# Editing a minibinder against a putative NUDIX hydrolase

The binder covers a surface of strands and loops on a putative NUDIX hydrolase from Rhodocyclales, where lysine and arginine side chains lie among aromatic rings. All structures and outcomes described here are computed, and none is measured.

Target sequence: MTATQLSCGLLVINELGELLVGHSTGSRHWDLPKGLIEEAEDPANCALREAREEFGLMFGPEQLVDLGRHAYYRGKDLHLFTVRTSSAETRPDQCRCTSYFDHYATGKRVPEIDGFAWADDVQLDGWLAKNMRRLLLENGLLARARILAGIGQ

Starting binder, 66 residues in four helices: MDPVEEYLLEAFDIDEEEARDIAAEYAALGGGDFDSPEARDFLRRYWDADDIETFIDFMREYEEEQ

Each step applies its edits together to the running best, initially the starting binder. Edited residues always belong to the binder, and target residues are identified as such.

## 1. Positions 49 and 57

With Ala49 to Arg and Asp57 to Ala, predicted binding comes out much stronger than for the starting binder. Both lie in helix 4. Ala49 only grazes target Glu112, whereas arginine forms a salt bridge with it and hydrogen-bonds to the backbone of target Tyr100. Ala57 gives up a hydrogen bond to target Gln5. The new charge pair plausibly outweighs that loss, though neither edit is tested alone. Both are carried forward.

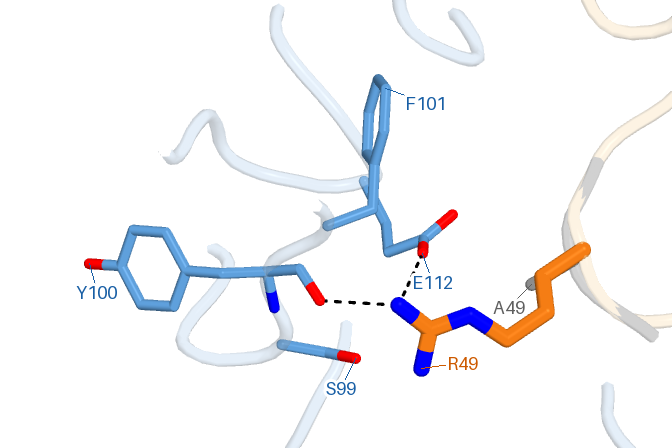
Ala49 to Arg near target Tyr100 and Glu112, with the old side chain gray, the new one orange and target residues blue. Here and below, any dashes link polar atoms that lie close in one sampled model; the description keeps to bonds found in a majority of the models.

## 2. Positions 38, 41 and 58

If the binder undergoes Glu38 to Phe, Asp41 to Phe and Phe58 to Asp, its complex is predicted to form far less readily. In helix 3, Phe41 reaches target His103 as well as Tyr104, but position 38 leaves Tyr104. Asp58 loses the phenylalanine's contact with target Thr2 and Gly75, and its charge may also disturb the packing of helix 4.

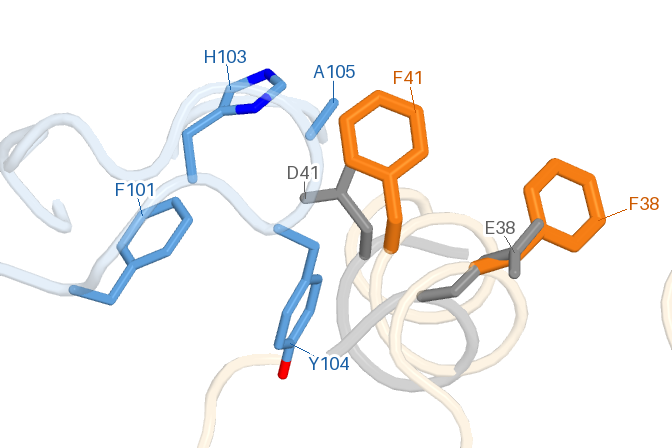
Asp41 to Phe and Glu38 to Phe beside target His103 and Tyr104.

## 3. Positions 7, 13, 54 and 61

The modelled affinity of the variant with Tyr7 to Asp, Asp13 to Gln, Thr54 to His and Glu61 to Gly falls behind the running best. Neutral Gln13 forfeits salt bridges to target Lys130 and Arg134. His54 keeps a hydrogen bond to target Gln5 but loses the one to Lys76, while Asp7 and Gly61 make no lasting contact. The lost polar interactions may together explain the decline.

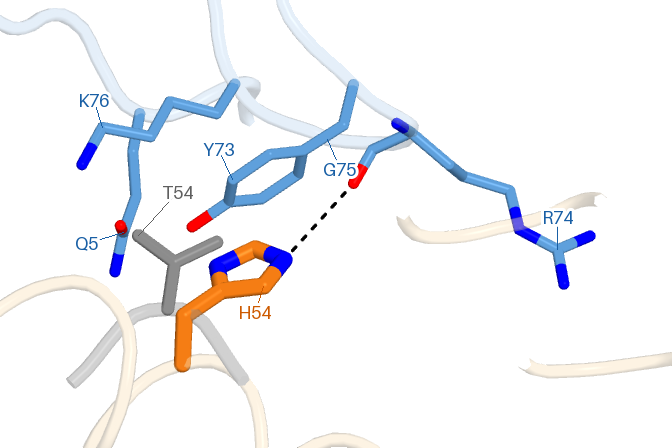
Thr54 to His among target Gln5, Tyr73 and Lys76.

## 4. Positions 12, 18 and 45

With Phe12 to Ile, Glu18 to Ser and Arg45 to Tyr, predicted binding is much weaker. In the loop after helix 1, Ile12 lacks the ring's contact with target Tyr73, and neighboring Asp13 loses its salt bridges. Ser18 drops a hydrogen bond to target His29. Tyr45 retains the backbone pairing with target Arg28 and rests against that residue, apparently without compensating.

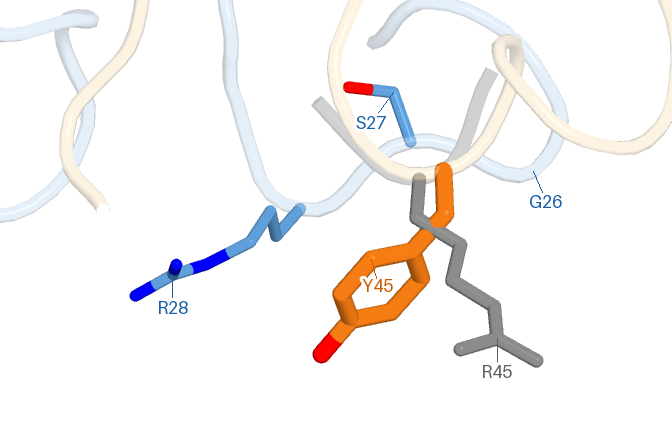
Arg45 to Tyr beside target Ser27 and Arg28.

## 5. Positions 37, 38, 50 and 61

After Pro37 to Phe, Glu38 to Trp, Asp50 to Glu and Glu61 to Asp, the complex is expected to form far less readily. No reliable binding arrangement emerges, so the new contacts are unknown. Pro37 and Glu38 lie against target Tyr104 in the running best, and large rings may fit poorly there. The other edits preserve charge but alter reach.

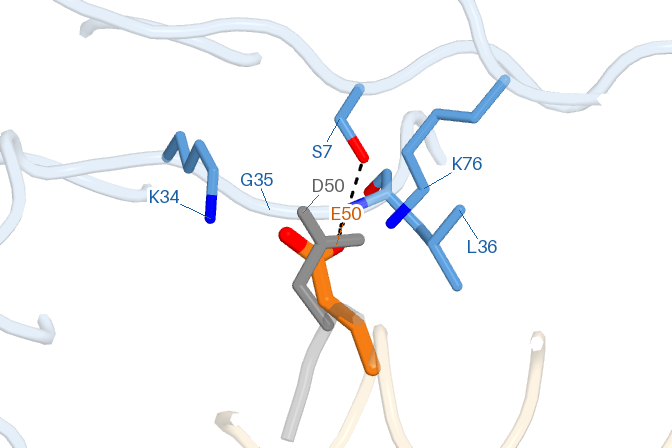
Asp50 to Glu near target Ser7, Lys34 and Lys76.

## 6. Positions 11, 54 and 57

In computed affinity, the variant with Ala11 to Asn, Thr54 to Ser and Ala57 to Arg comes out far behind. Serine, lacking threonine's methyl group, still hydrogen-bonds to target Gln5 but loses the bond to Lys76 and the snug fit against Gln5, Tyr73 and Lys76. Asn11 meets target Tyr73 but gives up backbone pairing with Arg74. Arg57 only brushes the target.

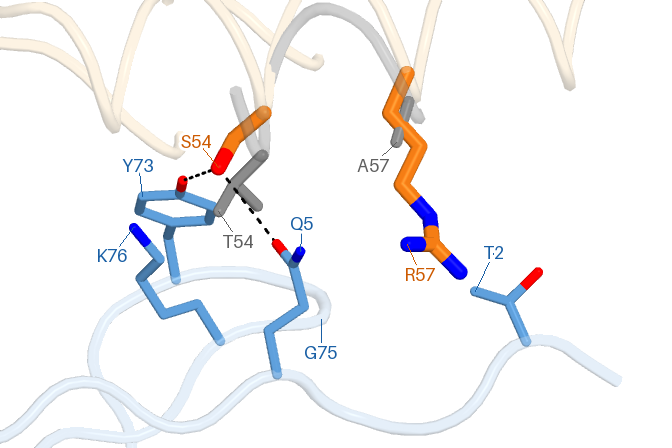
Thr54 to Ser and Ala57 to Arg near target Thr2, Gln5 and Lys76.

## 7. Positions 47, 48 and 50

With Trp47 to Gln, Asp48 to Asn and Asp50 to Glu, predicted binding comes out stronger. Asp48, in the loop before helix 4, pairs with target Lys34 but sits near the like charge of target Asp31. Asparagine hydrogen-bonds to Asp31 instead, so relief of repulsion is a plausible reason for the gain. Glu50 keeps the salt bridges to target Lys34 and Lys76, and position 47 has little contact either way. All three edits are carried forward.

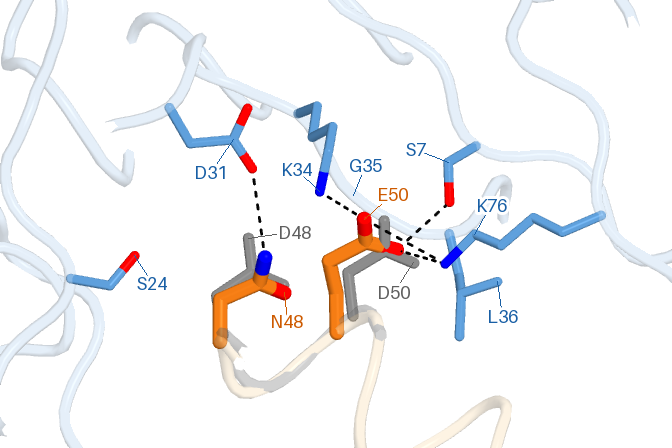
Asp50 to Glu and Asp48 to Asn beside target Asp31, Lys34 and Lys76.

## 8. Positions 7, 12 and 13

If the binder undergoes Tyr7 to Phe, Phe12 to Ser and Asp13 to Tyr, its complex is predicted to form far less readily. The model cannot place it with confidence. In the running best, Tyr7 touches target Arg74, the Phe12 backbone bonds to target Lys130, and Asp13 hydrogen-bonds to target His29 and Lys130. Changing side-chain sizes so sharply at 12 and 13 may reshape this loop.

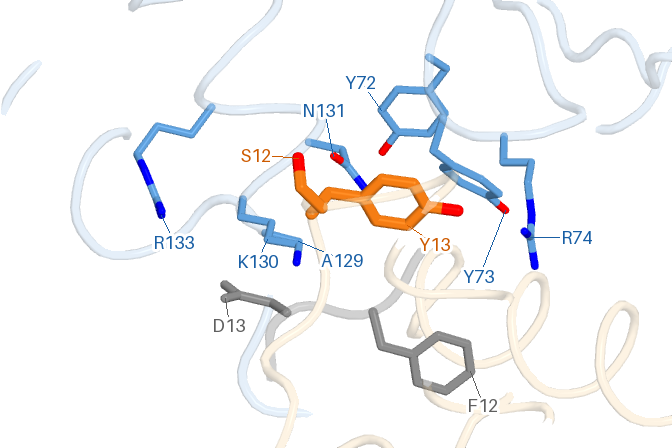
Asp13 to Tyr and Phe12 to Ser, laid onto the running best's pose near target Lys130 and Asn131.

## 9. Positions 7, 12, 49 and 58

The predicted affinity of the variant with Tyr7 to His, Phe12 to Trp, Arg49 to Met and Phe58 to Tyr trails by a wide margin. Its placement is uncertain. Uncharged methionine cannot keep the salt bridge to target Glu112, although the three ring substitutions may also contribute.

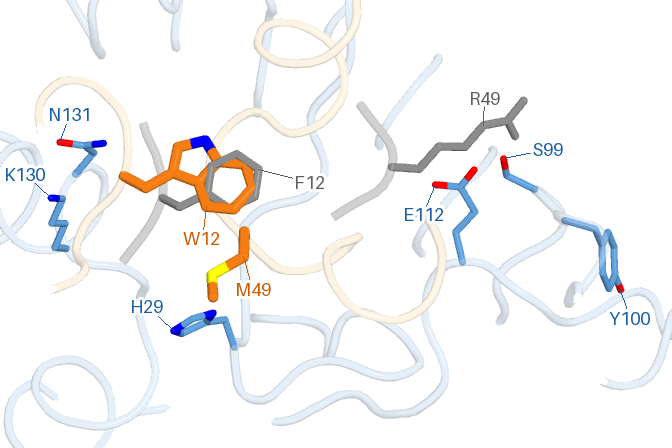
Arg49 to Met and Phe12 to Trp, laid onto the running best's pose near target Glu112 and Lys130.

## 10. Positions 38, 44 and 50

With Glu38 to Met, Arg44 to Ile and Glu50 to Phe, modelled binding is much weaker. No dependable docking results. Phenylalanine offers target Lys34 and Lys76 no countercharge and cannot replace the hydrogen bond to target Ser7. The other edits alter residues that touch target Tyr104 and Phe101.

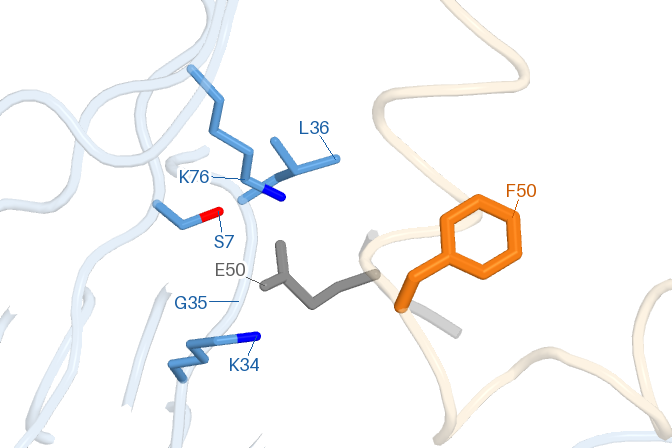
Glu50 to Phe, laid onto the running best's pose among target Ser7, Lys34 and Lys76.

## 11. Positions 10 and 54

After Glu10 to Trp and Thr54 to Tyr, the complex is expected to form far less readily. Its geometry is unresolved. Tryptophan removes the charge that pairs helix 1 with target Arg74, and tyrosine may be too large for threonine's place among target Gln5, Tyr73 and Lys76.

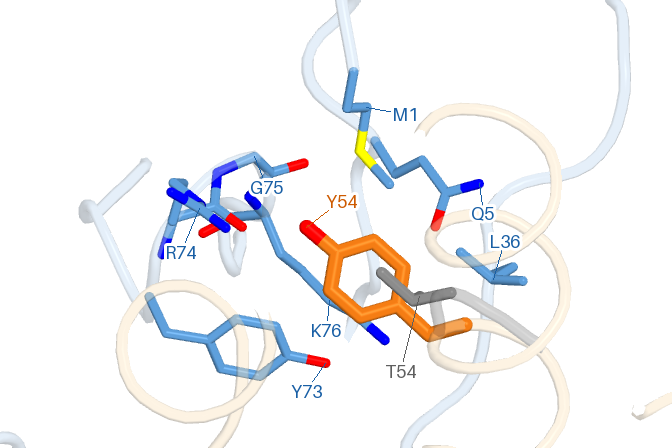
Thr54 to Tyr, laid onto the running best's pose among target Gln5, Tyr73 and Lys76.

## 12. Positions 3, 12, 38 and 61

In predicted affinity, the variant with Pro3 to Ala, Phe12 to Leu, Glu38 to Ala and Glu61 to His lies far behind. No trustworthy complex is obtained. The edits affect contacts with target Tyr104 and the Thr2 backbone, while Pro3 is peripheral and Phe12 binds through its own backbone. These contacts do not identify a cause.

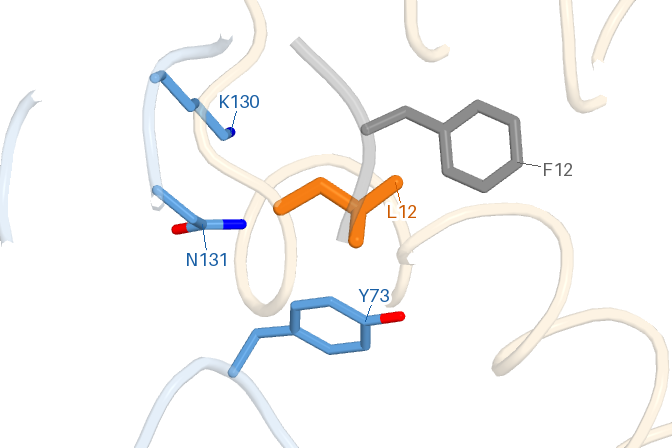
Phe12 to Leu, laid onto the running best's pose near target Tyr73, Lys130 and Asn131.

## 13. Positions 11, 44, 53 and 58

With Ala11 to Ser, Arg44 to His, Glu53 to Arg and Phe58 to Trp, computed binding is much weaker. The binder's position is again doubtful. Histidine may lack arginine's reach along target Phe101, and serine puts a polar group where Ala11 meets target Tyr73. Positions 53 and 58 contribute little direct contact beforehand.

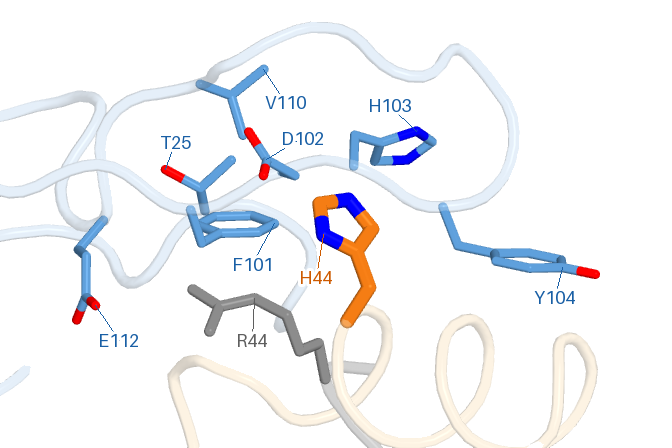
Arg44 to His, laid onto the running best's pose near target Thr25, Phe101 and Glu112.

## 14. Positions 49 and 61

If the binder undergoes Arg49 to Lys and Glu61 to Asp, its complex is predicted to form about as readily. Lysine preserves the salt bridge to target Glu112, and aspartate still hydrogen-bonds to the target Thr2 backbone while adding a bond to its side chain. Keeping the charges appears sufficient here. Neither edit is carried forward.

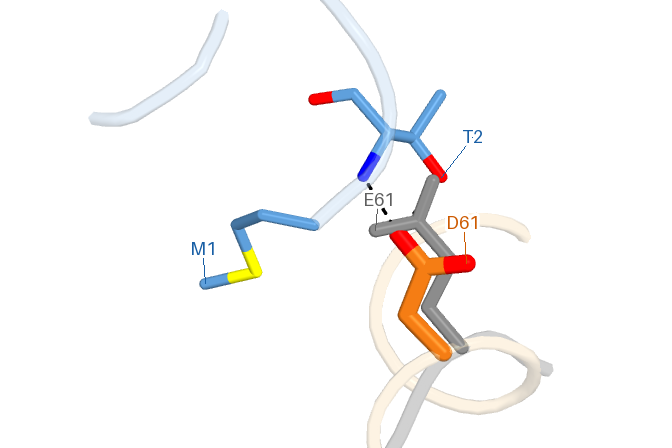
Glu61 to Asp beside target Met1 and Thr2.

## 15. Positions 22, 30, 41 and 50

The modelled affinity of the variant with Ile22 to Val, Gly30 to Ala, Asp41 to His and Glu50 to Asp comes out ahead. His41 touches target His103 as well as Tyr104, but so does Phe41 in step 2, so that contact guarantees no gain. Asp50 keeps the lysine salt bridges and regains a backbone hydrogen bond to target Lys76. Binder Arg44 adds bonds to the backbone of target Thr25 and Glu112. The helix 2 edits lie off the interface. No single edit can be credited, and all four are carried forward.

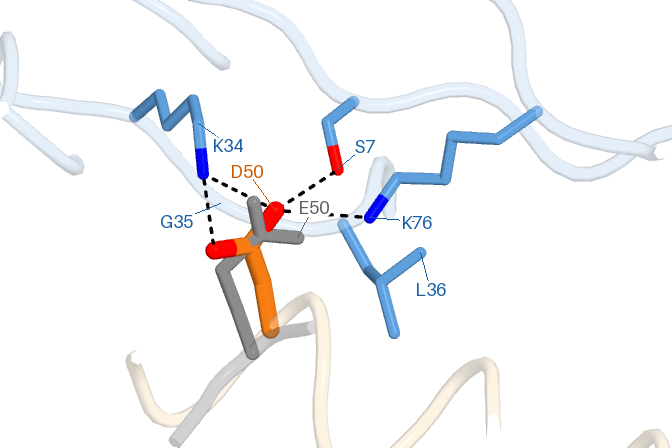
Glu50 to Asp among target Ser7, Lys34 and Lys76.

## 16. Positions 46 and 61

With Tyr46 to Pro and Glu61 to Met, predicted binding is much weaker. Methionine loses the hydrogen bonds to target Thr2, and proline loses the ring's contact with target Arg28. Lacking a backbone NH, proline may also distort the end of helix 3, consistent with nearby binder Arg44 and Asn48 losing hydrogen bonds.

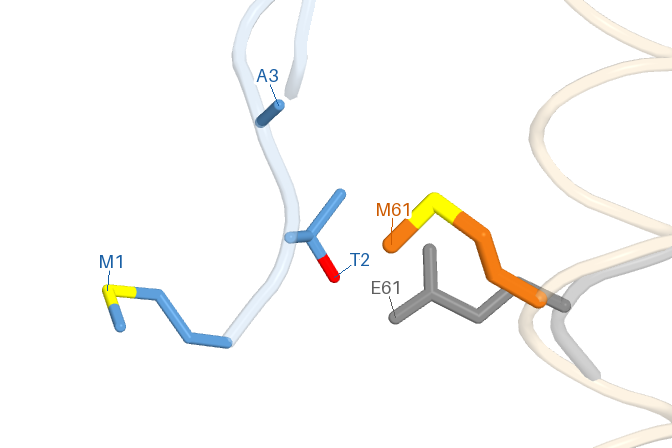
Glu61 to Met beside target Met1, Thr2 and Ala3.

## 17. Positions 10, 38, 41 and 50

After Glu10 to Lys, Glu38 to Val, His41 to Met and Asp50 to Tyr, the complex is expected to form far less readily. No convincing arrangement is found. Lys10 would bring a like charge toward target Arg74, and Tyr50 removes an acid from target Lys34 and Lys76. The helix 3 edits also change the surface facing target Tyr104.

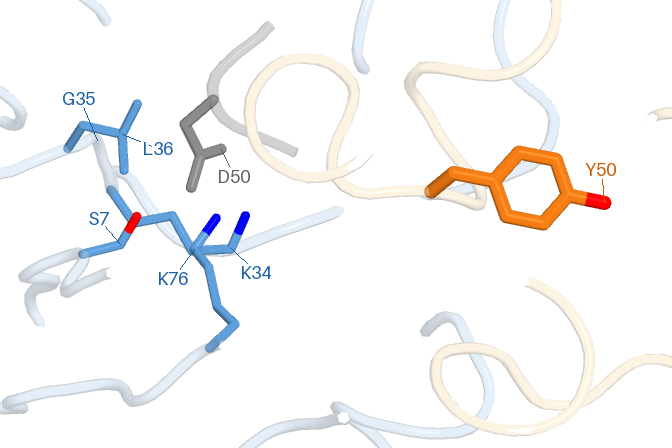
Asp50 to Tyr, laid onto the running best's pose among target Ser7, Lys34 and Lys76.

## 18. Positions 47, 54 and 61

In computed affinity, the variant with Gln47 to Met, Thr54 to Arg and Glu61 to Lys falls far behind. The binder shifts on the target. Arg54 exchanges hydrogen bonds to target Gln5 and Lys76 for one to Tyr73, while Lys61 and Met47 make no lasting contact. A long, positive side chain probably suits the space beside target Lys76 poorly.

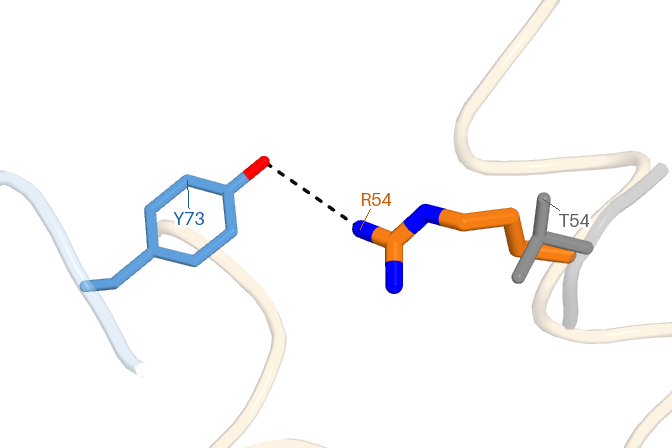
Thr54 to Arg near target Tyr73, with the old binder laid onto the new pose.

## The resulting design

The overall best comes from step 15, with a confidently modelled interface and much stronger predicted binding than the start. It carries Ile22 to Val, Gly30 to Ala, Asp41 to His, Trp47 to Gln, Asp48 to Asn, Ala49 to Arg and Asp57 to Ala.

Final sequence: MDPVEEYLLEAFDIDEEEARDVAAEYAALAGGDFDSPEARHFLRRYQNRDDIETFIAFMREYEEEQ

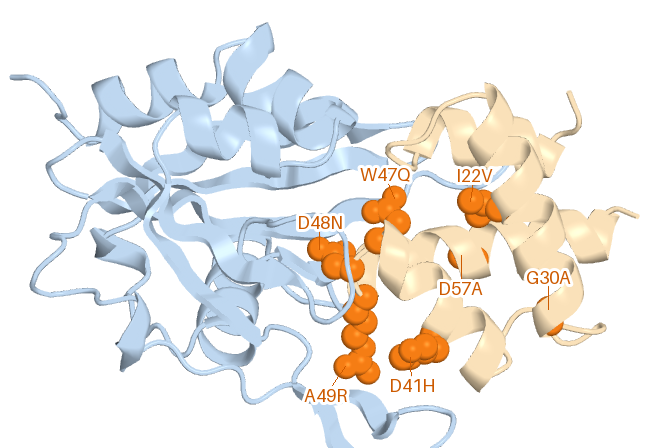
The whole final complex, with the target pale blue, the binder pale orange and side chains that differ from the start as orange spheres.

## What the predictions favor

Because edits come in groups, these preferences are inferred. The predictions favor matched charges along helix 4: aspartate or glutamate at 50, with Asp51, facing target Lys34 and Lys76, and arginine or lysine at 49 facing target Glu112. Just before that helix, neutral Asn48 suits target Asp31. Compact Thr54 fits between target Gln5 and Lys76, and an acid at 61 accepts hydrogen bonds from target Thr2.

In helix 3, they favor Pro37, Glu38 and His41 against target Tyr104, the long Arg44 reaching target Phe101 and Glu112, and Tyr46 against target Arg28. Binder residues 9 to 13 hold target Lys130 and Asn131 largely through backbone hydrogen bonds, with Glu10 beside target Arg74 and Phe12 best left intact.

The changes to avoid are aromatic rings at 50, any tested replacement of Thr54, loss of the charges at 10, 49 or 61, proline at 46, and reshaping of the loop at 12 and 13.